# Binding an exposed strand of a UspA domain

An exposed β-strand poses two chemical problems for a binder. Its backbone offers hydrogen bonds only to a partner in the proper register, and the side chains around it mix oily groups that favor burial with charged groups that resist it. The target here, a UspA domain-containing protein from Sphingomonas, presented such a strand, flanked by helices and loops.

Target sequence: MYKHLLLASDGTRESLVTLREGALIAKRFEATAHLLIIDPETASTRIAESHCAVERSAHSRELLDLGLSRLRQLGVKSTGELLRGEPVRLISERVGPLGIDLVVLGHRRQSFLDRWWSGANGGYIVDNVACSVLVVRDTISDEEFNCHLAAASAG

Starting 66-residue minibinder: MPSSFFDDVYYYAISAAIENGFTEEEVSSFDIIIRRYGDELRVALYDPENGNFYFVPVRSEEDAED

A model of the two together, with the target as the first chain:
Amino acid sequence: MYKHLLLASDGTRESLVTLREGALIAKRFEATAHLLIIDPETASTRIAESHCAVERSAHSRELLDLGLSRLRQLGVKSTGELLRGEPVRLISERVGPLGIDLVVLGHRRQSFLDRWWSGANGGYIVDNVACSVLVVRDTISDEEFNCHLAAASAG
Amino acid sequence: MPSSFFDDVYYYAISAAIENGFTEEEVSSFDIIIRRYGDELRVALYDPENGNFYFVPVRSEEDAED
């Protein structure tokens, strides 16, 4: 059905659900996955002007590497990037050039709605992309996901 | 706190699925898929356990045009 997924995360625990279920969706459809980690510009910009800028950048890169490793363990052809800026704009700019036909987002708690769904400057993400948007409910635990990883490695 | 747009779409989709024979337990794990087609919003539910889709009926705009 879907061939090219964009899995979007801002590195919070709430958005990590996107990585887990999104990876399993990509595996089921034998689709490629592009993992996009987005650092919010406000807090990261202020920290980037301090001696902690390297530490925050390293954390975001570590999360990207972990996500790509998990996708590869599942046998999903994947790419990834780390960007800084407005989430809705960054996602919409990637959909066309990458041929994305499904954007995968997590939906839990108010903070996710404020950054990804509401589009602080531009409205709802669903109104800004020419593809489907899947909103993941937080229904799979770390333990369940690790079972899928173990099964994929054994196979 | 008022309902969000997403919550309204989600509850509409879940209600439609239950009316068409899904149990509450089944739908509790479904994801929602949304796509904008001009003035139309198309919605589907996705069952992550088996990979099946359920299309939610498209909302009518006839009453809104008058």

All structures and binding effects described here were computed, and experiments would be needed to confirm them.

In the starting model, the binder's first strand paired with the target through backbone hydrogen bonds from I32 to target V135 and from I34 to target V133. On one side, F5 and F6 of the binder's first helix lay against target W117. On the other, binder Y46 covered target I25, F29 and L134. Each round introduced mutations into the running best, which at first was this starting binder.

## The first helix and the pairing strand

Round 1 introduced F5L/F6Q/I33Q, which was predicted to be strongly deleterious. F5 had rested against target W117 and Y124, F6 against target H107, W117 and V135, and I33 against target L134. The variant could not be placed reliably, so its contacts were unknown. Removing both rings and putting polar amides at nonpolar contacts probably weakened the packing, although no single mutation could be blamed.

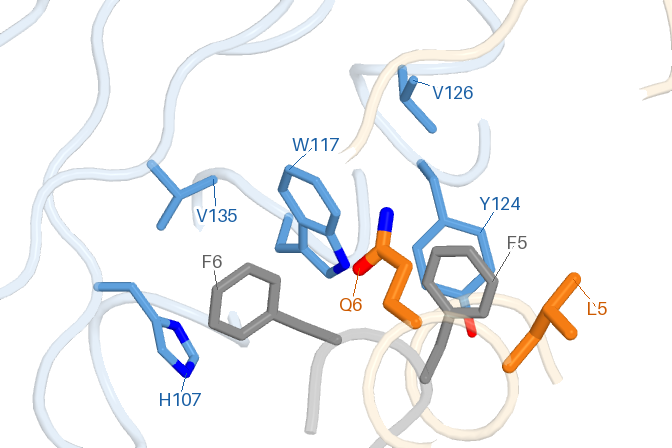
Binder mutations F6Q and F5L are overlaid on the earlier pose near target H107, W117, Y124 and V135, with old side chains gray, new ones orange and target residues blue. In every panel, a dashed line is a polar contact in that particular model; the description keeps to bonds found in a majority of the models.

In round 2, F6A/F30L was predicted to be deleterious. Alanine gave up the contacts of F6 and only grazed target Y124, while loop position 30 stayed at the fringe of target R137. Binder Y10 gained a contact with target F112. The missing ring at position 6 was the most visible explanation, but F30L may also have contributed.

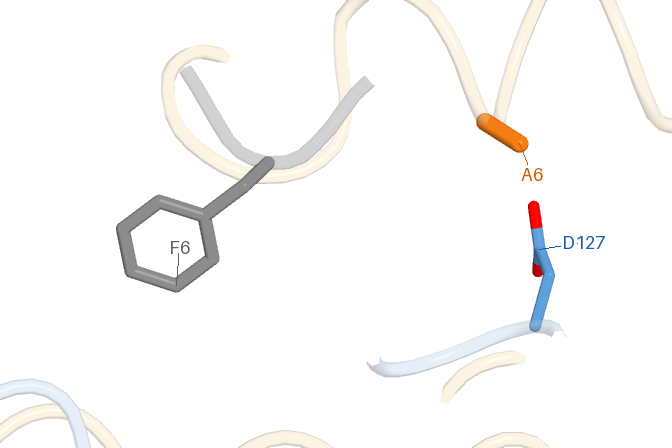
F6A is shown with target D127, the old binder overlaid on the new pose.

The S4N/R35K pair of round 3 was predicted to be neutral. Loop position 4 traded a glancing contact with target L113 for one with target S118. On the pairing strand, lysine lost the arginine's hydrogen bond to the backbone of target A130 but still lay along target C131 and S132, suggesting that another long, positive side chain could serve. The mutations were not kept.

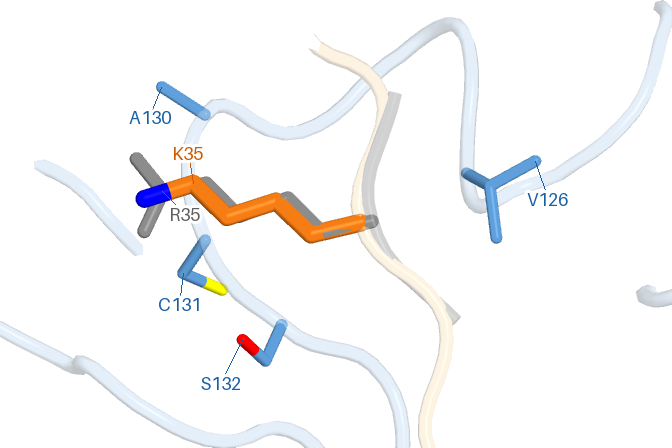
R35K appears beside target A130, C131 and S132.

For R35L/N50V, in round 4, the predicted effect was strongly deleterious. Leucine could not donate the side-chain hydrogen bond that R35 had made to target A130, and loop residue N50 had only brushed target R28. No dependable model of the complex emerged. Loss of the long, charged side chain was one plausible cause, and disturbance of the binder's loop by valine was another.

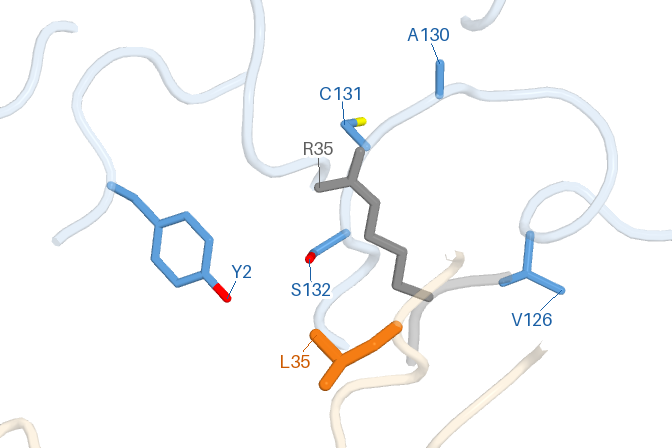
R35L is overlaid on the earlier pose near target A130, C131 and S132.

Round 5 combined I33L/L41F/P48E and was predicted to be deleterious. L33 kept the contact with target L134 and added target Y2 and S132. On the second strand, F41 pressed against target V126, which leucine had scarcely reached. E48 retained the loop's backbone hydrogen bond to target R28 and also met target E21. Pairing those acidic groups may have been costly, but the added contacts did not clearly explain the result.

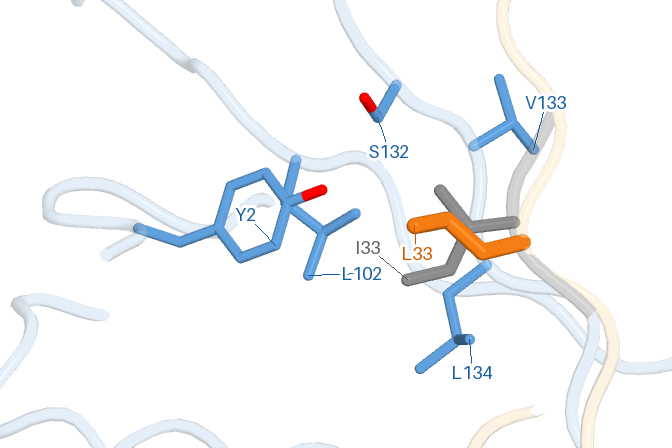
I33L is shown among target Y2, S132 and L134.

A deleterious effect was predicted for I34L/R36N in round 6. L34 preserved the backbone pairing with target V133 but lost the isoleucine's packing against target W117 and V126. N36 touched target V126 and replaced the salt bridge to target D127 with a hydrogen bond. Either the altered branching or the lost charge could have loosened this end of the strand.

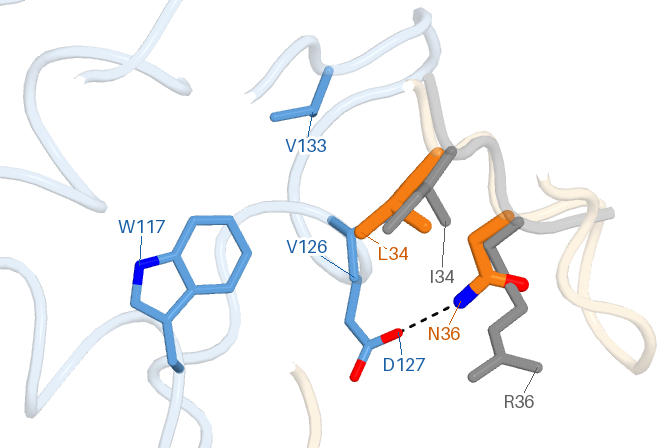
I34L and R36N appear with target W117, V126, D127 and V133.

Round 7 tested F5V/F6I/R35E, predicted to be strongly deleterious. The variant had no well-defined position on the target. Valine and isoleucine are hydrophobic, but they suit helices less well and probably could not cover target W117 and its neighbors as the rings had. Glutamate also reversed the charge at position 35 and removed the hydrogen-bond donor for target A130.

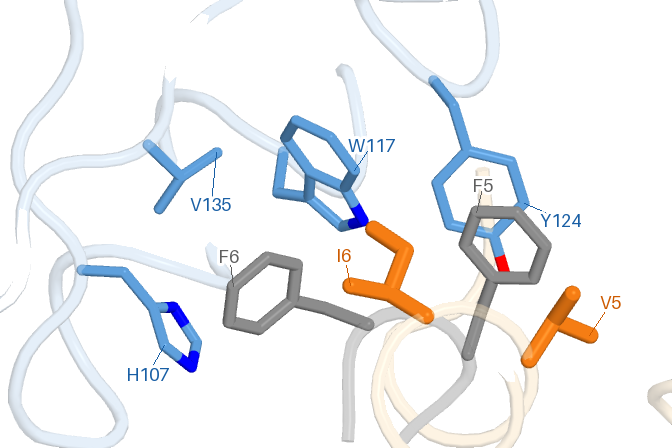
F6I and F5V are overlaid on the earlier pose beside target H107, W117, Y124 and V135.

In round 8, F30V/R35K was predicted to be deleterious. K35 again stayed against target C131 and S132 without the bond to target A130, and position 30 remained marginal to target R137. Since R35K had been part of a neutral pair, suspicion fell on F30V. The contacts offered no reason for this, though F30 may have supported the binder's own fold.

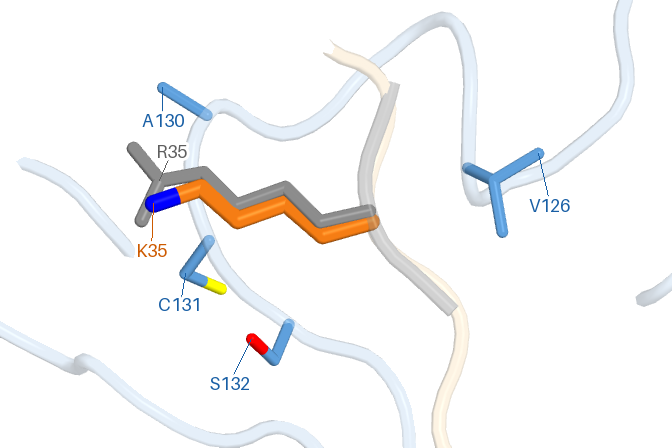
R35K is drawn with target V126, A130, C131 and S132.

## The middle of the sheet and its neighbors

Round 9 brought I32L/F53I/F55P, which was predicted to be beneficial. L32 kept the backbone bond to target V135 but lost the side-chain packing there. On the third strand, I53 only grazed target Y2, whereas phenylalanine had covered target M1, Y2 and F29. Position 55 made no lasting contact in either form.

The binder also shifted. F5 moved from target Y124 onto target G122 and G123, F6 gained target V126, and R35 lost its contacts with target A130 and C131. Glycines leave a helix surface open to a flat ring, so better seating of the binder's helix may have outweighed the losses. The responsible mutation could not be isolated, and all three entered the running best.

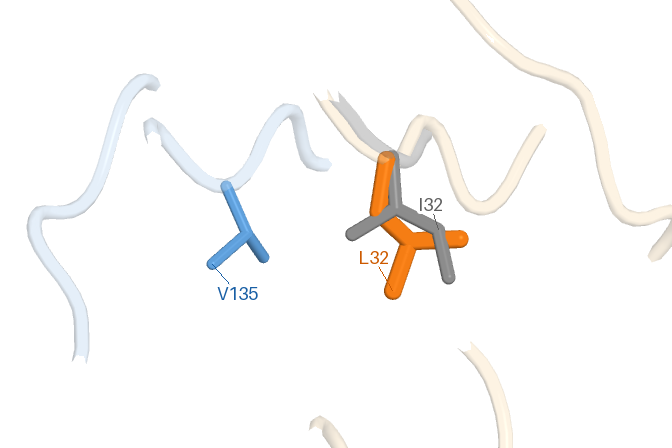
I32L is shown next to target V135.

D7S/L32I/L41G, in round 10, was predicted to be deleterious. In the running best, helix residue D7 formed a hydrogen bond with target H107 and a salt bridge with target R108, while L41 lay against target V126. Serine and glycine kept none of these contacts, although I32 maintained the pairing with target V135. The binder shifted again, restoring the bond from R35 to target A130 but drawing F5 off the target glycines. The losses at positions 7 and 41 offered a likely explanation.

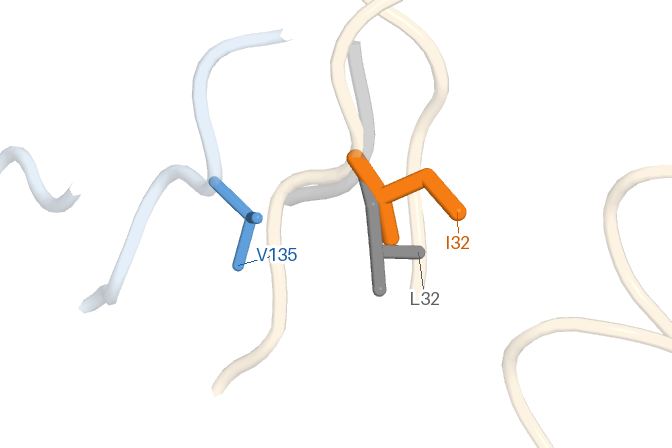
L32I is shown next to target V135.

The prediction for round 11, F6M/I34L/D66S, was strongly deleterious. F6 had occupied a hollow lined by target L105, H107, G122, V126 and V135, with I34 also meeting target V126. Terminal D66 had no stable contact. No reliable arrangement was found for the variant, but a flexible methionine and a differently branched leucine may have filled this region poorly.

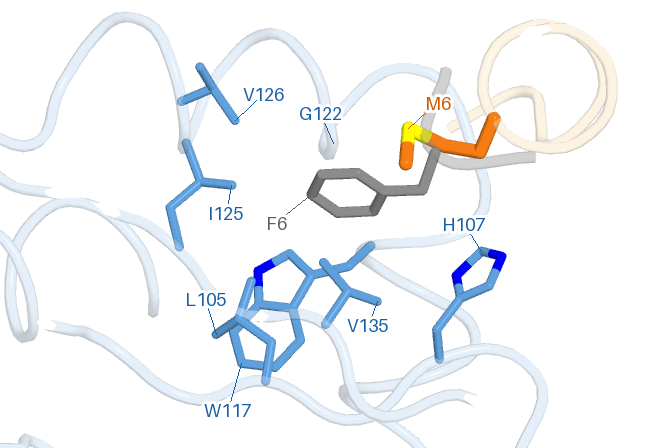
F6M is overlaid on the earlier pose among target L105, H107, G122, V126 and V135.

Round 12 paired I34L/E49D and was predicted to be strongly deleterious. The binding geometry became uncertain. Loop residue E49 had bonded to target R28 through its backbone, which aspartate could in principle also do. I34L had now appeared in three deleterious variants, suggesting that isoleucine's shape mattered beside target V126, although the mutation was never tested alone.

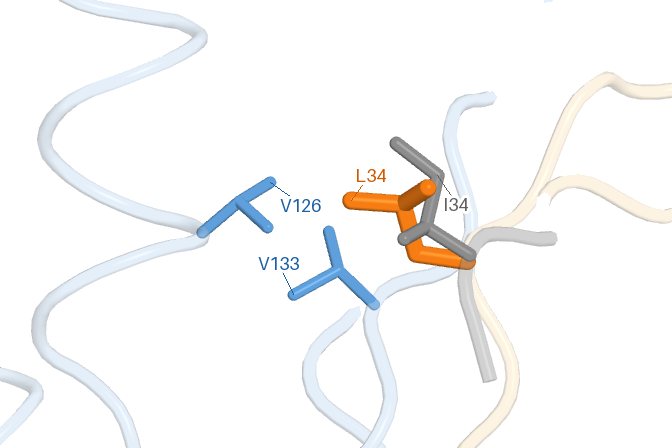
I34L is overlaid on the earlier pose near target V126 and V133.

In round 13, F6M/L32D/G51Y was predicted to be strongly deleterious. With no trustworthy model of the variant, only the old contacts gave clues. Methionine removed the ring from its hollow, and aspartate, a poor strand former, put a charge where the binder paired with target V135. G51 had hardly touched target R28, but tyrosine there may have strained the binder's backbone.

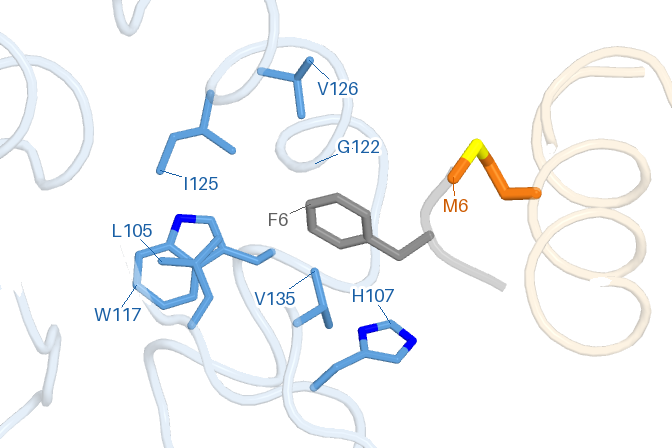
F6M is placed on the earlier pose with target L105, H107, W117, V126 and V135.

## The flanks of the sheet and the binder's amino terminus

Round 14 introduced Y10H/D31F, and the predicted effect was beneficial. Histidine lay against target R137 as tyrosine had. D31 had contacted target L134 and V136 and bonded to the backbone of target R137, but its negative charge sat close to target E21. F31 gave up that bond and spread across target E21, I25, L134, V136 and R137.

Relief of charge repulsion and wider nonpolar burial probably explained the gain, though Y10H could have shared in it. Elsewhere, R35 recovered its bond to target A130, F6 lost contact with target H107, and R36 lost hydrogen bonds to the target backbone. Both mutations were carried forward.

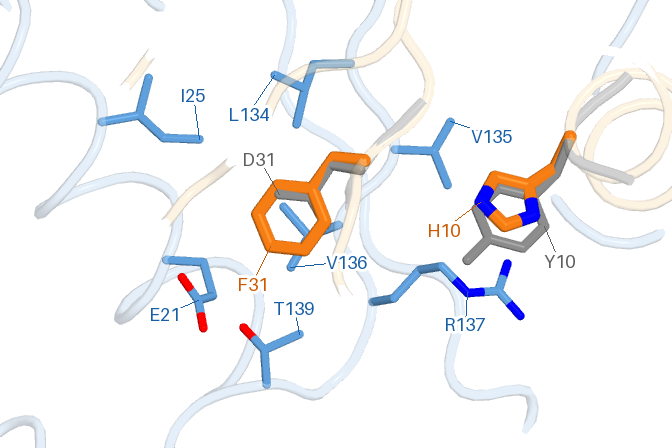
D31F and Y10H appear with target E21, I25, L134, V136 and R137.

M1S/S3E/A16S, tried in round 15, was predicted to be beneficial. Terminal position 1 and helix position 16 made no persistent target contact before or after. E3 came just within reach of target S118, G119 and A120, where serine had made no steady contact. Such faint contacts did not explain the improvement. This variant became the running best.

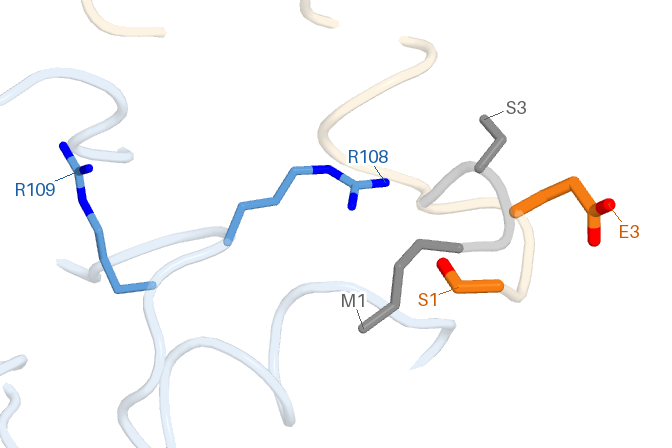
S3E and M1S are shown with target R108 and R109.

Round 16 changed the pairing strand with F31M/R35N/R36M and was predicted to be deleterious. M31 kept much of the ring's packing but missed target I25. N35 bonded to target S132 instead of target A130, and M36 still touched target V126 but could not form the salt bridge to target D127. Binder F5 and F6 lost contacts too, so removing the ring and both charges may have unsettled the wider interface.

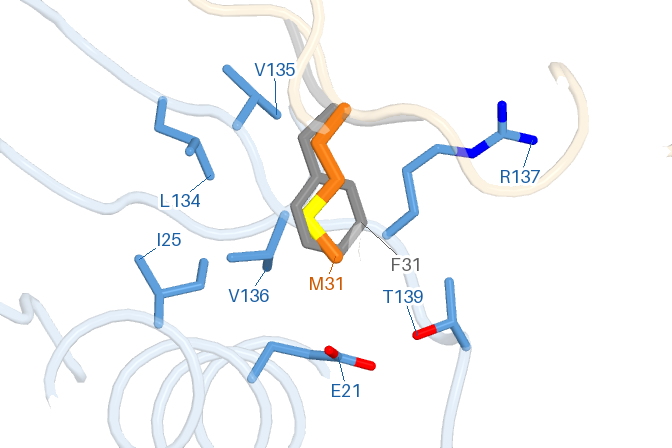
F31M is drawn among target E21, I25, L134, V136 and R137.

For L32F/L41V/E49K, in round 17, the prediction was deleterious. F32 retained the backbone bond to target V135 without adding packing, V41 lost a faint contact with target V126, and K49 no longer made the backbone bond to target R28. Although I34 gained target W117, F5 left the target glycines and F6 left target L105. Poorer seating of the helix and loop was a plausible cause.

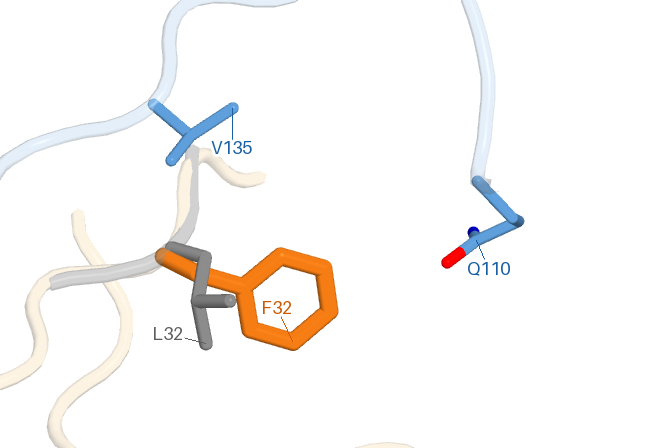
L32F appears near target Q110 and V135.

In round 18, S4R/F6L/F31S was predicted to be deleterious. R4 lost the serine's contact with target S118. L6 left most of the hollow, lying against target L113 and W117 with a backbone bond to target R108. S31 touched target L134 and bonded to the backbone of target R137, but no longer covered target E21, I25 or V136. The binder shifted, and new contacts at its amino terminus apparently did not compensate for the lost aromatic packing.

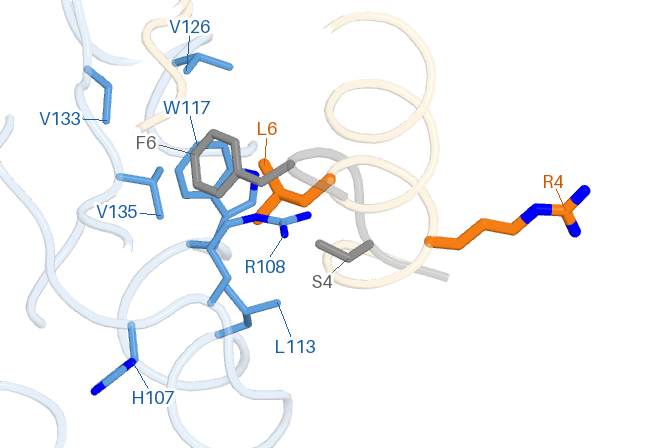
F6L and S4R are shown with target H107, R108, L113 and W117.

Round 19 tested F31I/R36A/G51P, which was predicted to be strongly deleterious. The variant could not be positioned with confidence. Isoleucine offered less surface to the patch around target I25 and L134, and alanine removed the partner of target D127. Proline, replacing a glycine at the edge of target R28 and F29, may also have distorted the third strand.

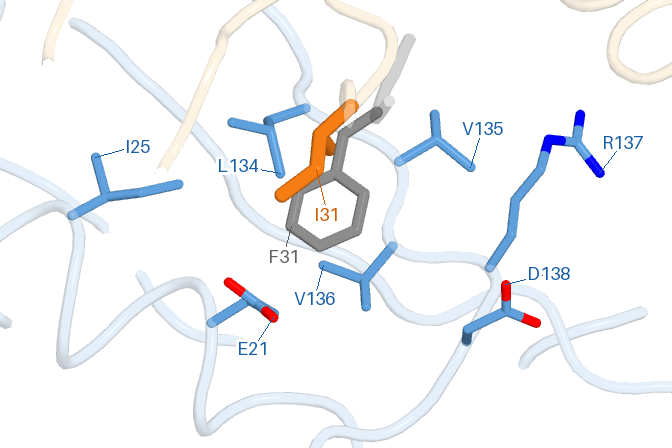
F31I is overlaid on the earlier pose near target E21, I25, L134 and V136.

## The interface as a whole

The best design overall came from round 15 and carried M1S/S3E/Y10H/A16S/D31F/I32L/F53I/F55P. Together these mutations were predicted to be strongly beneficial relative to the start, and the interface was modelled with confidence.

Final sequence: SPESFFDDVHYYAISSAIENGFTEEEVSSFFLIIRRYGDELRVALYDPENGNIYPVPVRSEEDAED

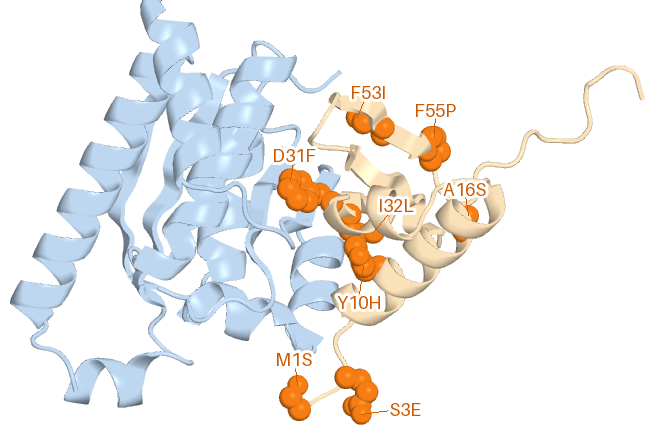
The whole final complex is shown with the target pale blue, the binder pale orange and side chains that differ from the start as orange spheres.

The predictions favored a binder strand that paired through positions 32 and 34 with target V135 and V133, with leucine at 32 and isoleucine at 33 and 34. Aromatic side chains flanked this pairing. Binder F5 lay over target G122 and G123, F6 filled the hollow around target L105, W117 and V126, and F31 and Y46 covered target I25 and L134, although Y46 was never varied.

Around the rim, the favored charges complemented the target: an acid at binder position 7 for target R108 and R137, and arginine at 36 for target D127. A long, basic side chain at 35 suited the surface at target C131 and S132, while the backbone of binder loop 48–50 held target R28.

The predictions argued against smaller or polar replacements for the rings at 5, 6 and 31, leucine at 34, loss of the rim charges, and acidic groups near target E21. Variants that replaced binder F30, L41 or G51 also fared poorly despite the modest contacts of those residues. Because every round changed several positions, these preferences remained inferences from combined mutations.